Side-chain changes in a nanobody against a Microbacterium PqqD family protein

The target was a PqqD family protein from Microbacterium, or possibly one domain of it.

Target sequence: MSSRYAIAPEVAWVDGTDGGRAQSIAYIARLDTAQLFELKDAAWLIWVLLDEGIDTADALRTEVDTLDAVVDFGPDGIEGFLSALEQTGLLVAA

Starting nanobody, numbered sequentially along the chain: QVQLVESGGGLVQPGGSLRLSCAASGFTSSGANSGWFRQDPGKEREFVAALLFGDIITAYADSVKGRFTISRDNAKNTLYLQMNNPKPEDTAVYYCARADEETLDLAEGKYEYWGQGTQVTVSS

Modelled complex:
């Protein structure tokens, strides 16, 4: 089954590139647990694409593959990374 | 054979700074999920900070945000916790921890390897 993901409703976040800051970091707070995360570089990019509505591993991989840079999410790839975000409550199945 | 050794603990004044180190040896890979936890006597061990997913994700407890910084020197296989502007409530034994699983779960049960701890005391 192909999974679709959405940013969880109990998550608040800001894009570190907003307001003229030149940092590829997403600052994320999980409001129900007070856990704070900083997603950098490749993790930031995936997060921003999710916010823009690109919401499956295949679609995200297609976007990342258009870049001139190599991105490594470990042995389980983008699918494993998205699953970890979901299991931690930053993403929900849509 | 595998080992985590903390150092750098001690007495520090409020508003000062202290840097903790955790030397890792005997592991077959570098860049594993690694973090710092702390514990007061009689209390549960609490999460402080972690580097996750090859250091592209950093996590902090709300109580230390903006004051503590976690980092790693992969050439030395050493994890650091820079403690700026410490407060008396930061007094605790600080533990270095490492996990084999790539996860964002910050629960101590996900961490398989632990150091012996280093005492940090912030004078009141």
């Amino acid at each position: 089954m192909s999974s679709r993901y959405a940013i969880a409703p109990e998550v608040a976040w800001v894009d570190g590139t907003d307001g003229g800051r030149a940092q590829s970091i997403a600052y994320i707070a999980r409001l129900d647990t007070a856990q704070l995360f900083e997603l950098k570089d490749a993790a930031w990019l995936i997060w921003v694409l999710l916010d823009e509505g690109i919401d499956t591993a295949d679609a995200l991989r297609t976007e990342v593959d258009t870049l001139d840079a190599v991105v490594d999410f470990g042995p389980d790839g983008i699918e494993g990374f998205l699953s970890a975000l979901e299991q931690t409550g930053l993403l929900v199945a849509a | 054979q595998v080992q985590l050794v903390e150092s750098g603990g001690g007495l520090v004044q409020p508003g000062g700074s202290l840097r903790l180190s955790c030397a890792a040896s005997g592991f077959t890979s570098s860049g594993a999920n690694s973090g710092w936890f702390r514990q007061d006597p009689g209390k549960e061990r609490e999460f402080v900070a972690a580097l996750l997913f090859g250091d592209i994700i950093t996590a902090y407890a709300d109580s230390v945000k903006g004051r503590f910084t976690i980092s790693r020197d992969n050439a030395k296989n050493t994890l650091y916790l820079q403690m700026n502007n410490p407060k008396p409530e930061d007094t605790a034994v600080y533990y270095c921890a490492r996990a084999d699983e790539e996860t964002l779960d910050l629960a101590e049960g996900k961490y398989e390897y632990w150091g012996q701890g280093t005492q940090v005391t912030v004078s009141s």

All structures and all shifts in binding described here came from computation, not from measurement.

The first mutant, p.Ile57Leu, was inferior to the starting design by the score. Binder Ile57, in CDR2, had packed against target Leu39 and Phe81, but the leucine version could not be placed reliably on the target. The two side chains are equal in size and differ in branching, so shape probably mattered here.

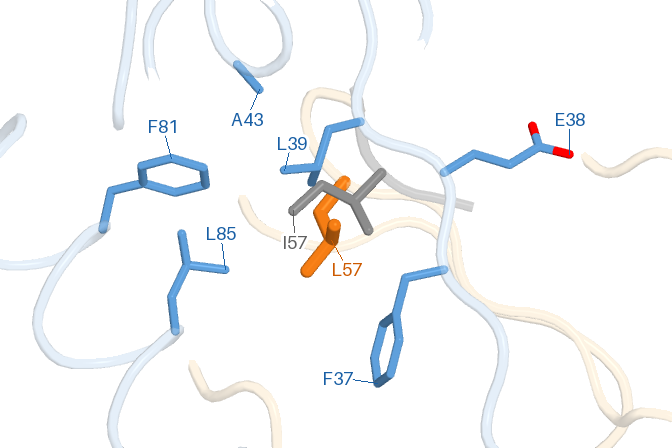
The p.Ile57Leu change near target Leu39 and Phe81, with the old side chain in gray, the new one in orange and target residues in blue. Only one of the repeated predictions is pictured each time, with dashes for its possible hydrogen bonds; only those that persist from model to model count as bonds in the text.

Combining p.Ile56Ser with p.Ala59Leu also gave an inferior score. In CDR2, Ile56 had made a backbone hydrogen bond with target Lys40 and packed on target Ala43 and Phe73, while Ala59 rested on target Phe37. Serine could have given up hydrophobic contact, or leucine could have crowded the ring, but the binding pose was too uncertain to tell.

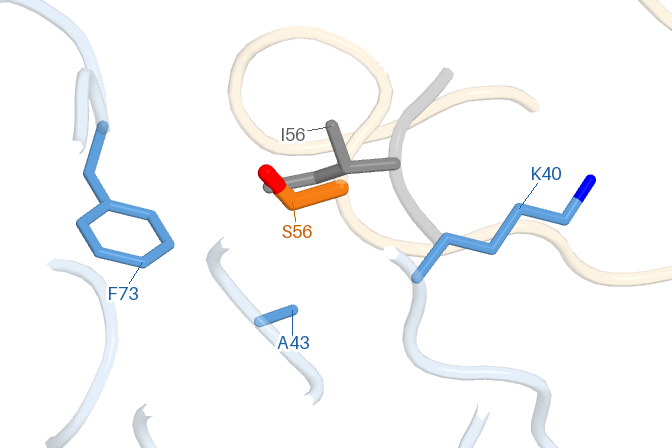
The p.Ile56Ser change with target Lys40, Ala43 and Phe73.

Next came p.Ile57Leu with p.Leu104Thr, inferior by the score. Binder Leu104, in CDR3, had lain against Ala84, Leu85 and Thr88 on a target helix, and threonine offers less hydrophobic surface. No dependable pose emerged, but that had also happened with p.Ile57Leu alone, so the threonine's effect remained unclear.

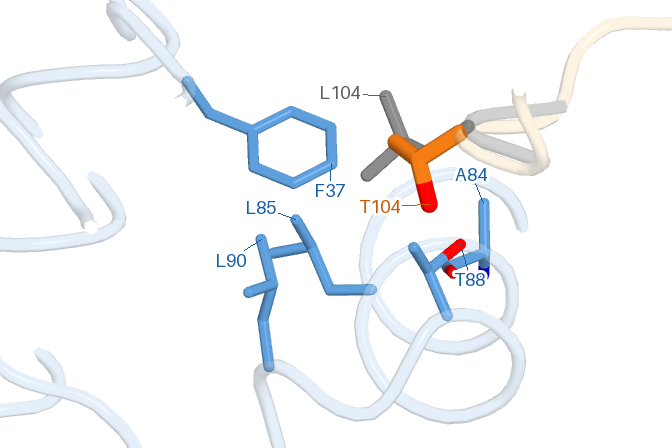
The p.Leu104Thr change, laid onto the earlier pose, near target Ala84, Leu85 and Thr88.

The single change p.Glu102Gln was superior by the score and became the working design. This CDR3 position went from having no steady contact to grazing target Ala84, while binder Thr58 lost a hydrogen bond to target Lys40. Those contacts hardly explain the gain. Removing a negative charge may have helped against this acidic target.

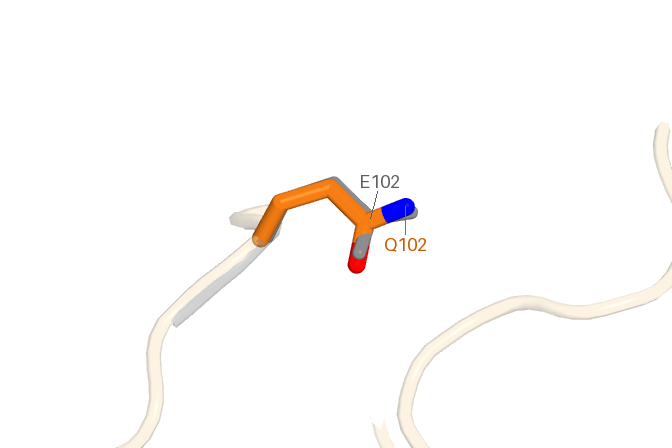
The p.Glu102Gln change, with no target residue close enough to be drawn.

With p.Ala59Arg and p.Leu106Pro, the score was far inferior to that of the working design. Binder Ala59 and CDR3 Leu106 had both packed on target Phe37, with the leucine also reaching target Gln35. The mutant had no trustworthy pose. Either a long, charged arginine or a backbone-restricting proline could have disturbed this patch of target strand.

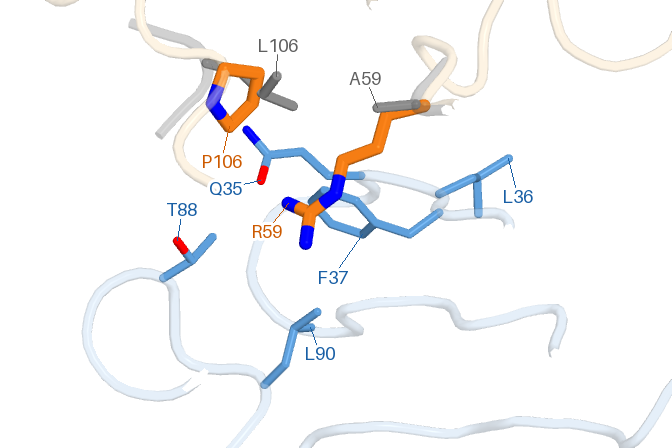
The p.Ala59Arg and p.Leu106Pro changes, laid onto the earlier pose, near target Gln35, Leu36 and Phe37.

At the same positions, p.Ala59Leu with p.Leu106Ile was also far inferior, again without a reliable pose. Both new side chains were hydrophobic, so that property alone was not enough around target Phe37. Every mutant that enlarged binder Ala59 had now lost ground, which hinted at limited room, although each carried a second change.

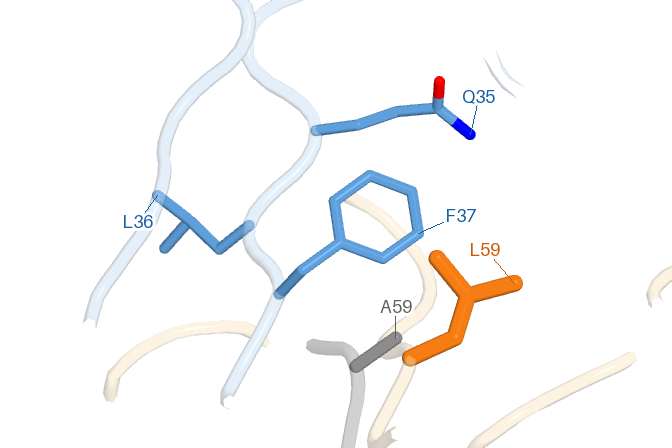
The p.Ala59Leu change with target Gln35, Leu36 and Phe37.

The score for p.Thr58Lys with p.Leu106Pro came out far inferior. Binder Thr58, in CDR2, had paired its backbone with target Glu38, a bond that lysine can also make. Proline would have shortened the binder's reach toward target Gln35 and Phe37 and constrained CDR3. The placement was uncertain, so neither effect could be checked.

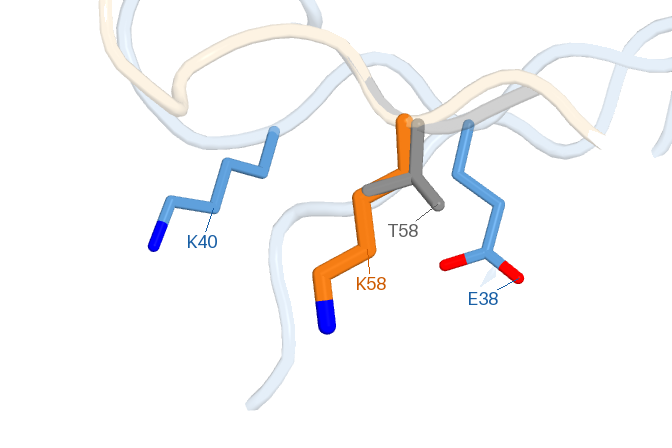
The p.Thr58Lys change with target Glu38 and Lys40.

Pairing p.Phe53Tyr with p.Thr58Lys left the score about level, and neither was kept. Binder Lys58 retained the backbone bond to target Glu38 and also packed against it. In CDR2, Phe53 had touched target Phe81 and Ala84, whereas tyrosine touched target Phe73 and Phe81. Binder Ile57 gained target Ala43, and binder Leu104 lost a contact with target Phe37. Since lysine was tolerated here, proline became the likelier source of trouble in the previous mutant.

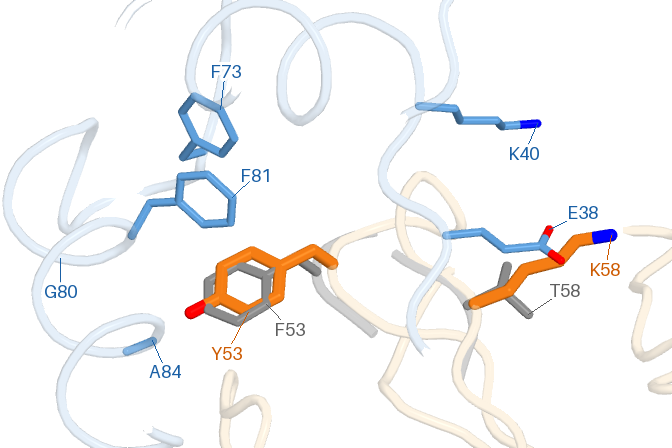
The p.Phe53Tyr and p.Thr58Lys changes with target Glu38, Phe73, Phe81 and Ala84.

The mutant carrying p.Asp55Met and p.Leu106Val was far inferior by the score. Binder Asp55, in CDR2, had only brushed target Lys40, though methionine would remove any charge attraction between them. Valine shortened the binder side chain lying on target Gln35 and Phe37. With no convincing pose, the loss could not be assigned to either.

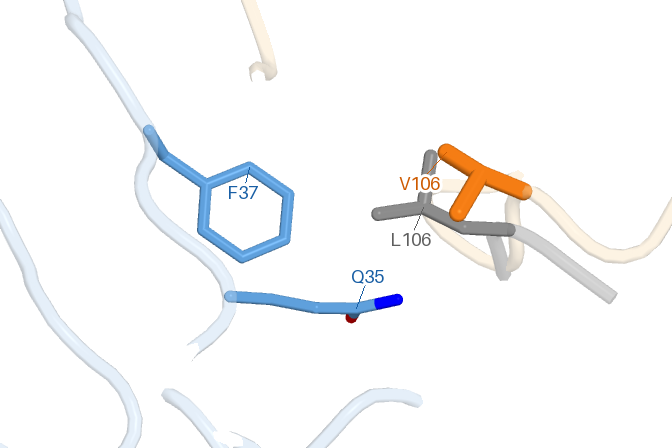
The p.Leu106Val change with target Gln35 and Phe37.

Together, p.Gly54Tyr and p.Asp105Pro proved superior by the score, and both entered the working design. In CDR2, Gly54 had made no steady contact, but tyrosine packed on Pro75 and Asp76 in a target loop and hydrogen-bonded to the aspartate. Neighbouring binder Phe53 gained target Phe73, Asp76 and Gly80. In CDR3, Asp105 had skimmed target Thr88, and proline skimmed target Gln87 instead.

There were costs: binder Ile56 lost target Ala43 and its backbone bond to target Lys40, and binder Leu104 lost target Phe37. The tyrosine was the more visible explanation, with a ring suited to lying against proline and a hydroxyl suited to an aspartate. However, Pro105 removed another negative charge and may have stiffened CDR3, so the credit could not be divided.

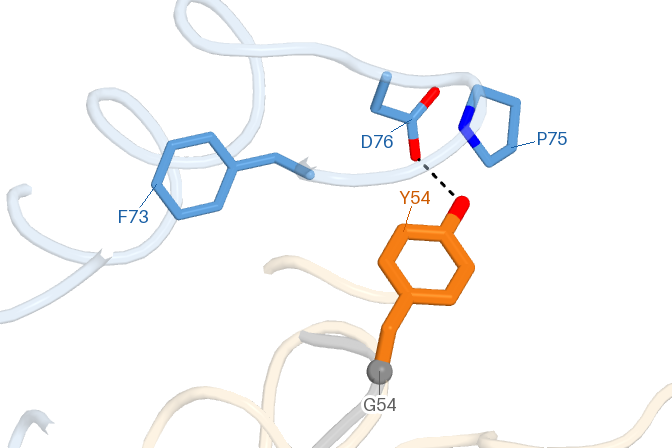
The p.Gly54Tyr change with target Phe73, Pro75 and Asp76, the old binder laid onto the new pose.

Making p.Phe53Tyr and p.Tyr54Asn gave a mutant inferior by the score. Binder Tyr53 kept most of the phenylalanine's packing and added hydrogen bonds to the backbone of target Phe73, Gly77 and Phe81. Binder Asn54, however, only grazed target Gly74 and Pro75, and neither position held target Asp76 any longer. The extra hydrogen bonds apparently did not make up for the lost hold on that loop.

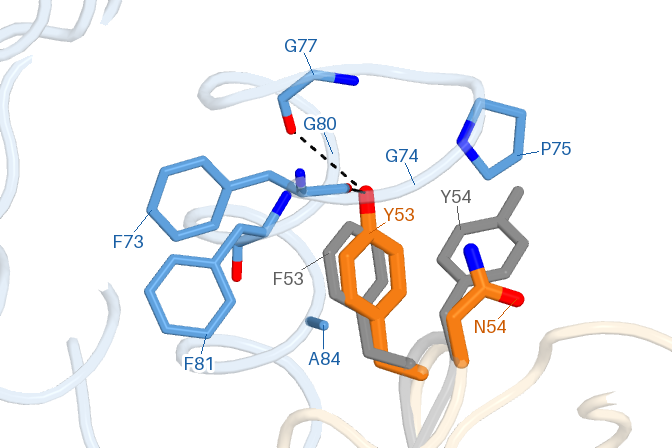
The p.Phe53Tyr and p.Tyr54Asn changes with target Phe73, Gly74, Pro75, Gly77 and Phe81.

The CDR3 pair p.Leu106Val and p.Ala107Asp scored as superior and was carried into the working design. Binder Val106 kept target Gln35 but gave up target Phe37, and binder position 107 had no steady contact before or after. The contacts therefore did not explain the gain. Valine had earlier appeared in a far inferior mutant, so that loss may have come from p.Asp55Met or from the different background.

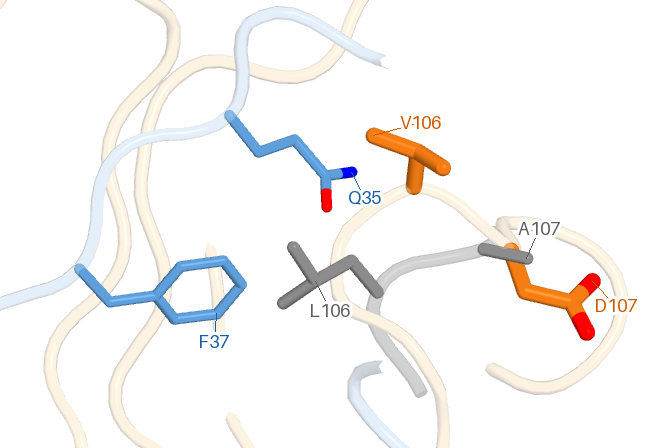
The p.Leu106Val and p.Ala107Asp changes with target Gln35 and Phe37.

An inferior score followed p.Leu52Glu with p.Thr103Ser. Binder position 52, in CDR2, lightly touched target Thr88 both before and after, and position 103, in CDR3, did likewise with target Gln87. Nothing in those contacts accounted for the drop.

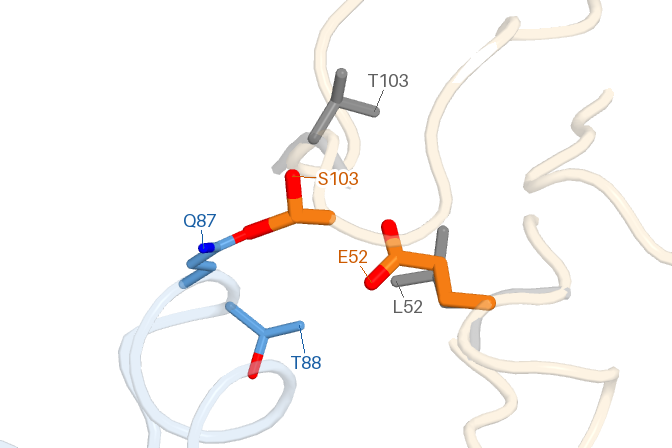
The p.Thr103Ser and p.Leu52Glu changes with target Gln87 and Thr88, the old binder laid onto the new pose.

On its own, p.Leu52Glu was inferior too, with the same faint contact to target Thr88. It was thus enough to cause a loss without the serine. The leucine may have supported the binder's own loops, or a carboxylate may have been unwelcome at the edge of a largely hydrophobic interface.

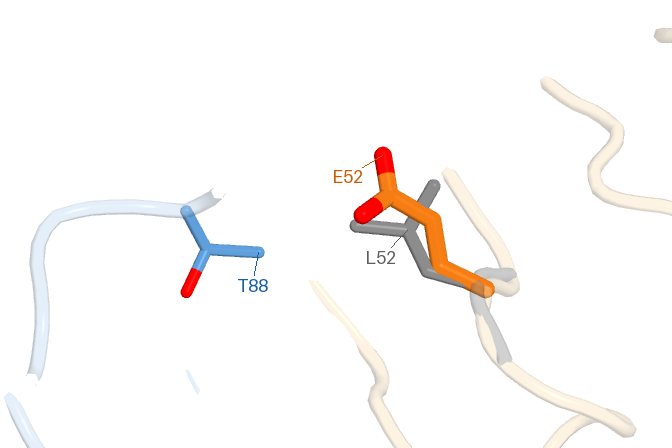
The p.Leu52Glu change with target Thr88.

When p.Leu52Glu was joined by p.Glu101Arg, the mutant was far inferior to the working design. Binder position 52 still grazed target Thr88, and CDR3 position 101 had no steady contact with either side chain, but framework Asp62 lost its packing on target Ala34. The larger drop suggested an indirect cost from arginine, and showed that making the binder more positive was no general recipe.

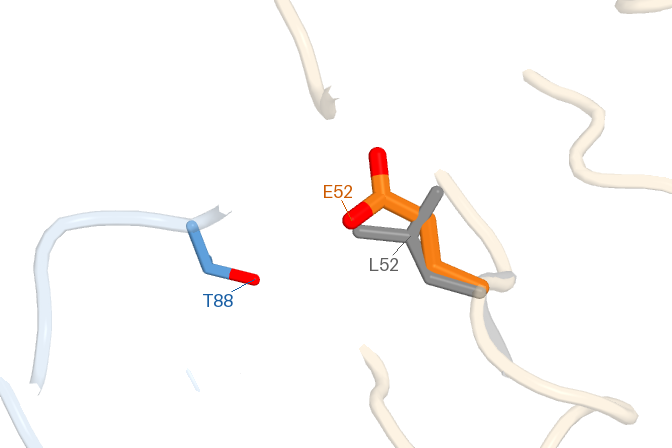
The p.Leu52Glu change beside target Thr88.

For p.Phe53Ala with p.Tyr54Phe, the score was far inferior. Binder Phe53 had covered target Phe73, Asp76, Gly80, Phe81 and Ala84, a spread that alanine cannot fill. Phenylalanine at binder position 54 lacked the hydroxyl to bond with target Asp76. No reliable pose remained, plausibly because both neighbouring anchors were weakened at once.

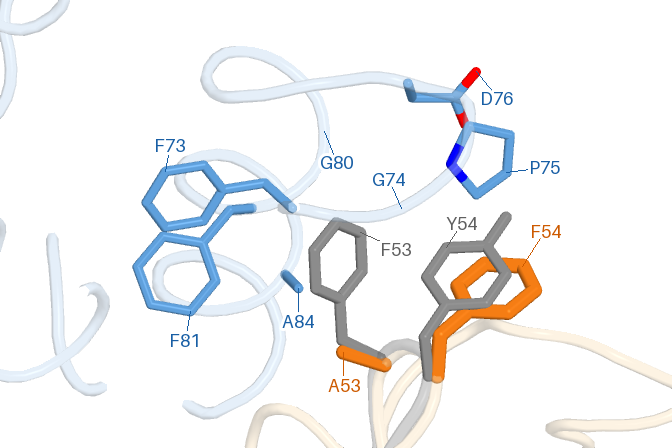
The p.Phe53Ala and p.Tyr54Phe changes with target Phe73, Pro75, Asp76 and Phe81.

By the score, p.Leu52Glu with p.Tyr111Phe was inferior. Binder Glu52 again just reached target Thr88, and CDR3 position 111 had no steady contact with or without its hydroxyl. The result resembled p.Leu52Glu alone, giving no sign that phenylalanine mattered much.

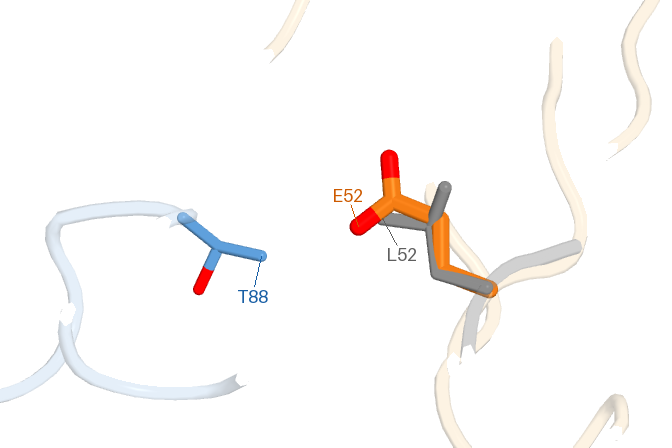
The p.Leu52Glu change next to target Thr88.

The lone change p.Ile57Val was far inferior by the score. In the working design, binder Ile57 packed on target Leu39, Phe81, Ala84 and Leu85, and valine, one carbon smaller, reached only the first two. Binder Phe53 and Tyr54 both lost target Asp76, including the hydrogen bond. New contacts from binder Tyr54, Ile56 and Val106 to target Gly74, Ala43 and Phe37, respectively, did not compensate. Together with the leucine result, this suggested that the site needed both the size and the branching of isoleucine.

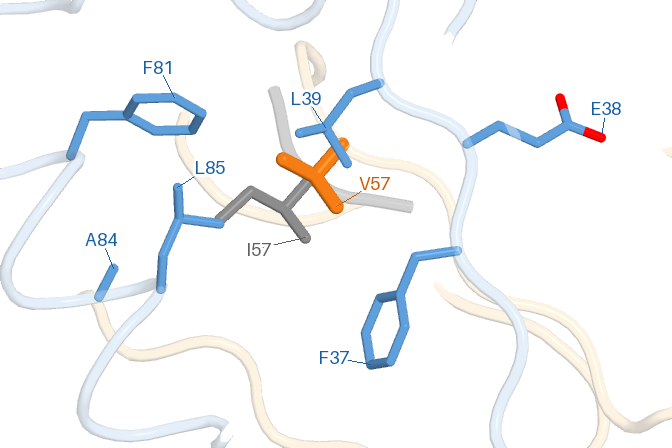
The p.Ile57Val change with target Leu39, Phe81, Ala84 and Leu85.

The combination of p.Phe53Met and p.Leu104Gln scored as far inferior. Binder Met53 kept target Gly80, Phe81 and Ala84 but lost target Phe73 and Asp76, and binder Tyr54 let go of that aspartate too. Binder Leu104 had packed on target Gln87 and Thr88, whereas glutamine merely brushed the former. A flexible chain probably substituted poorly for the ring, though the more polar CDR3 residue could have contributed.

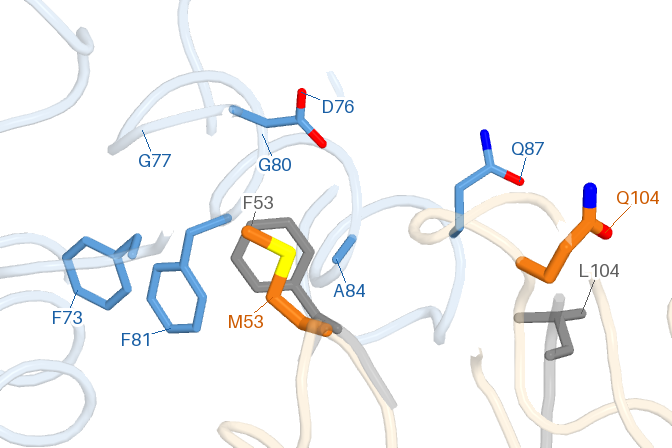
The p.Phe53Met and p.Leu104Gln changes with target Phe73, Asp76, Phe81 and Gln87.

The best design overall carried p.Gly54Tyr, p.Glu102Gln, p.Asp105Pro, p.Leu106Val and p.Ala107Asp. It was far superior to the start by the score, and its interface was predicted with confidence.

Final sequence: QVQLVESGGGLVQPGGSLRLSCAASGFTSSGANSGWFRQDPGKEREFVAALLFYDIITAYADSVKGRFTISRDNAKNTLYLQMNNPKPEDTAVYYCARADEQTLPVDEGKYEYWGQGTQVTVSS

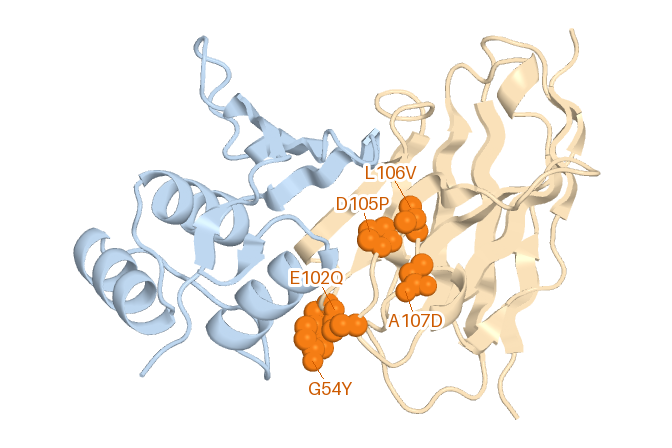
The final complex, with the target in pale blue, the binder in pale orange and side chains that differ from the start as orange spheres.

For this target, the predictions favored a binder that paired with the exposed strand and filled the hydrophobic surface beside it. Binder Thr58, Tyr60 and Asp62 made backbone hydrogen bonds to target Glu38, Leu36 and Ala34, respectively, and framework Lys65 added a salt bridge to target Glu38. Binder Ile56 packed on target Phe73 and Phe81, while Ile57, against target Leu39, Phe81, Ala84 and Leu85, had the clearest requirement: neither leucine nor valine could replace it.

The predictions also favored an aromatic ring at binder position 53, tyrosine at 54 for target Pro75 and Asp76, a small residue at 59 against target Phe37, and aliphatic side chains at 104 and 106 along target Gln87, Thr88 and Gln35. They disfavored glutamate at binder position 52 and, on evidence from paired changes only, arginine at 101, proline at 106, bulk at 59 and loss of the ring at 53. Gln102, Pro105 and Asp107 belonged to the favored binder too, although their direct contacts gave little indication why.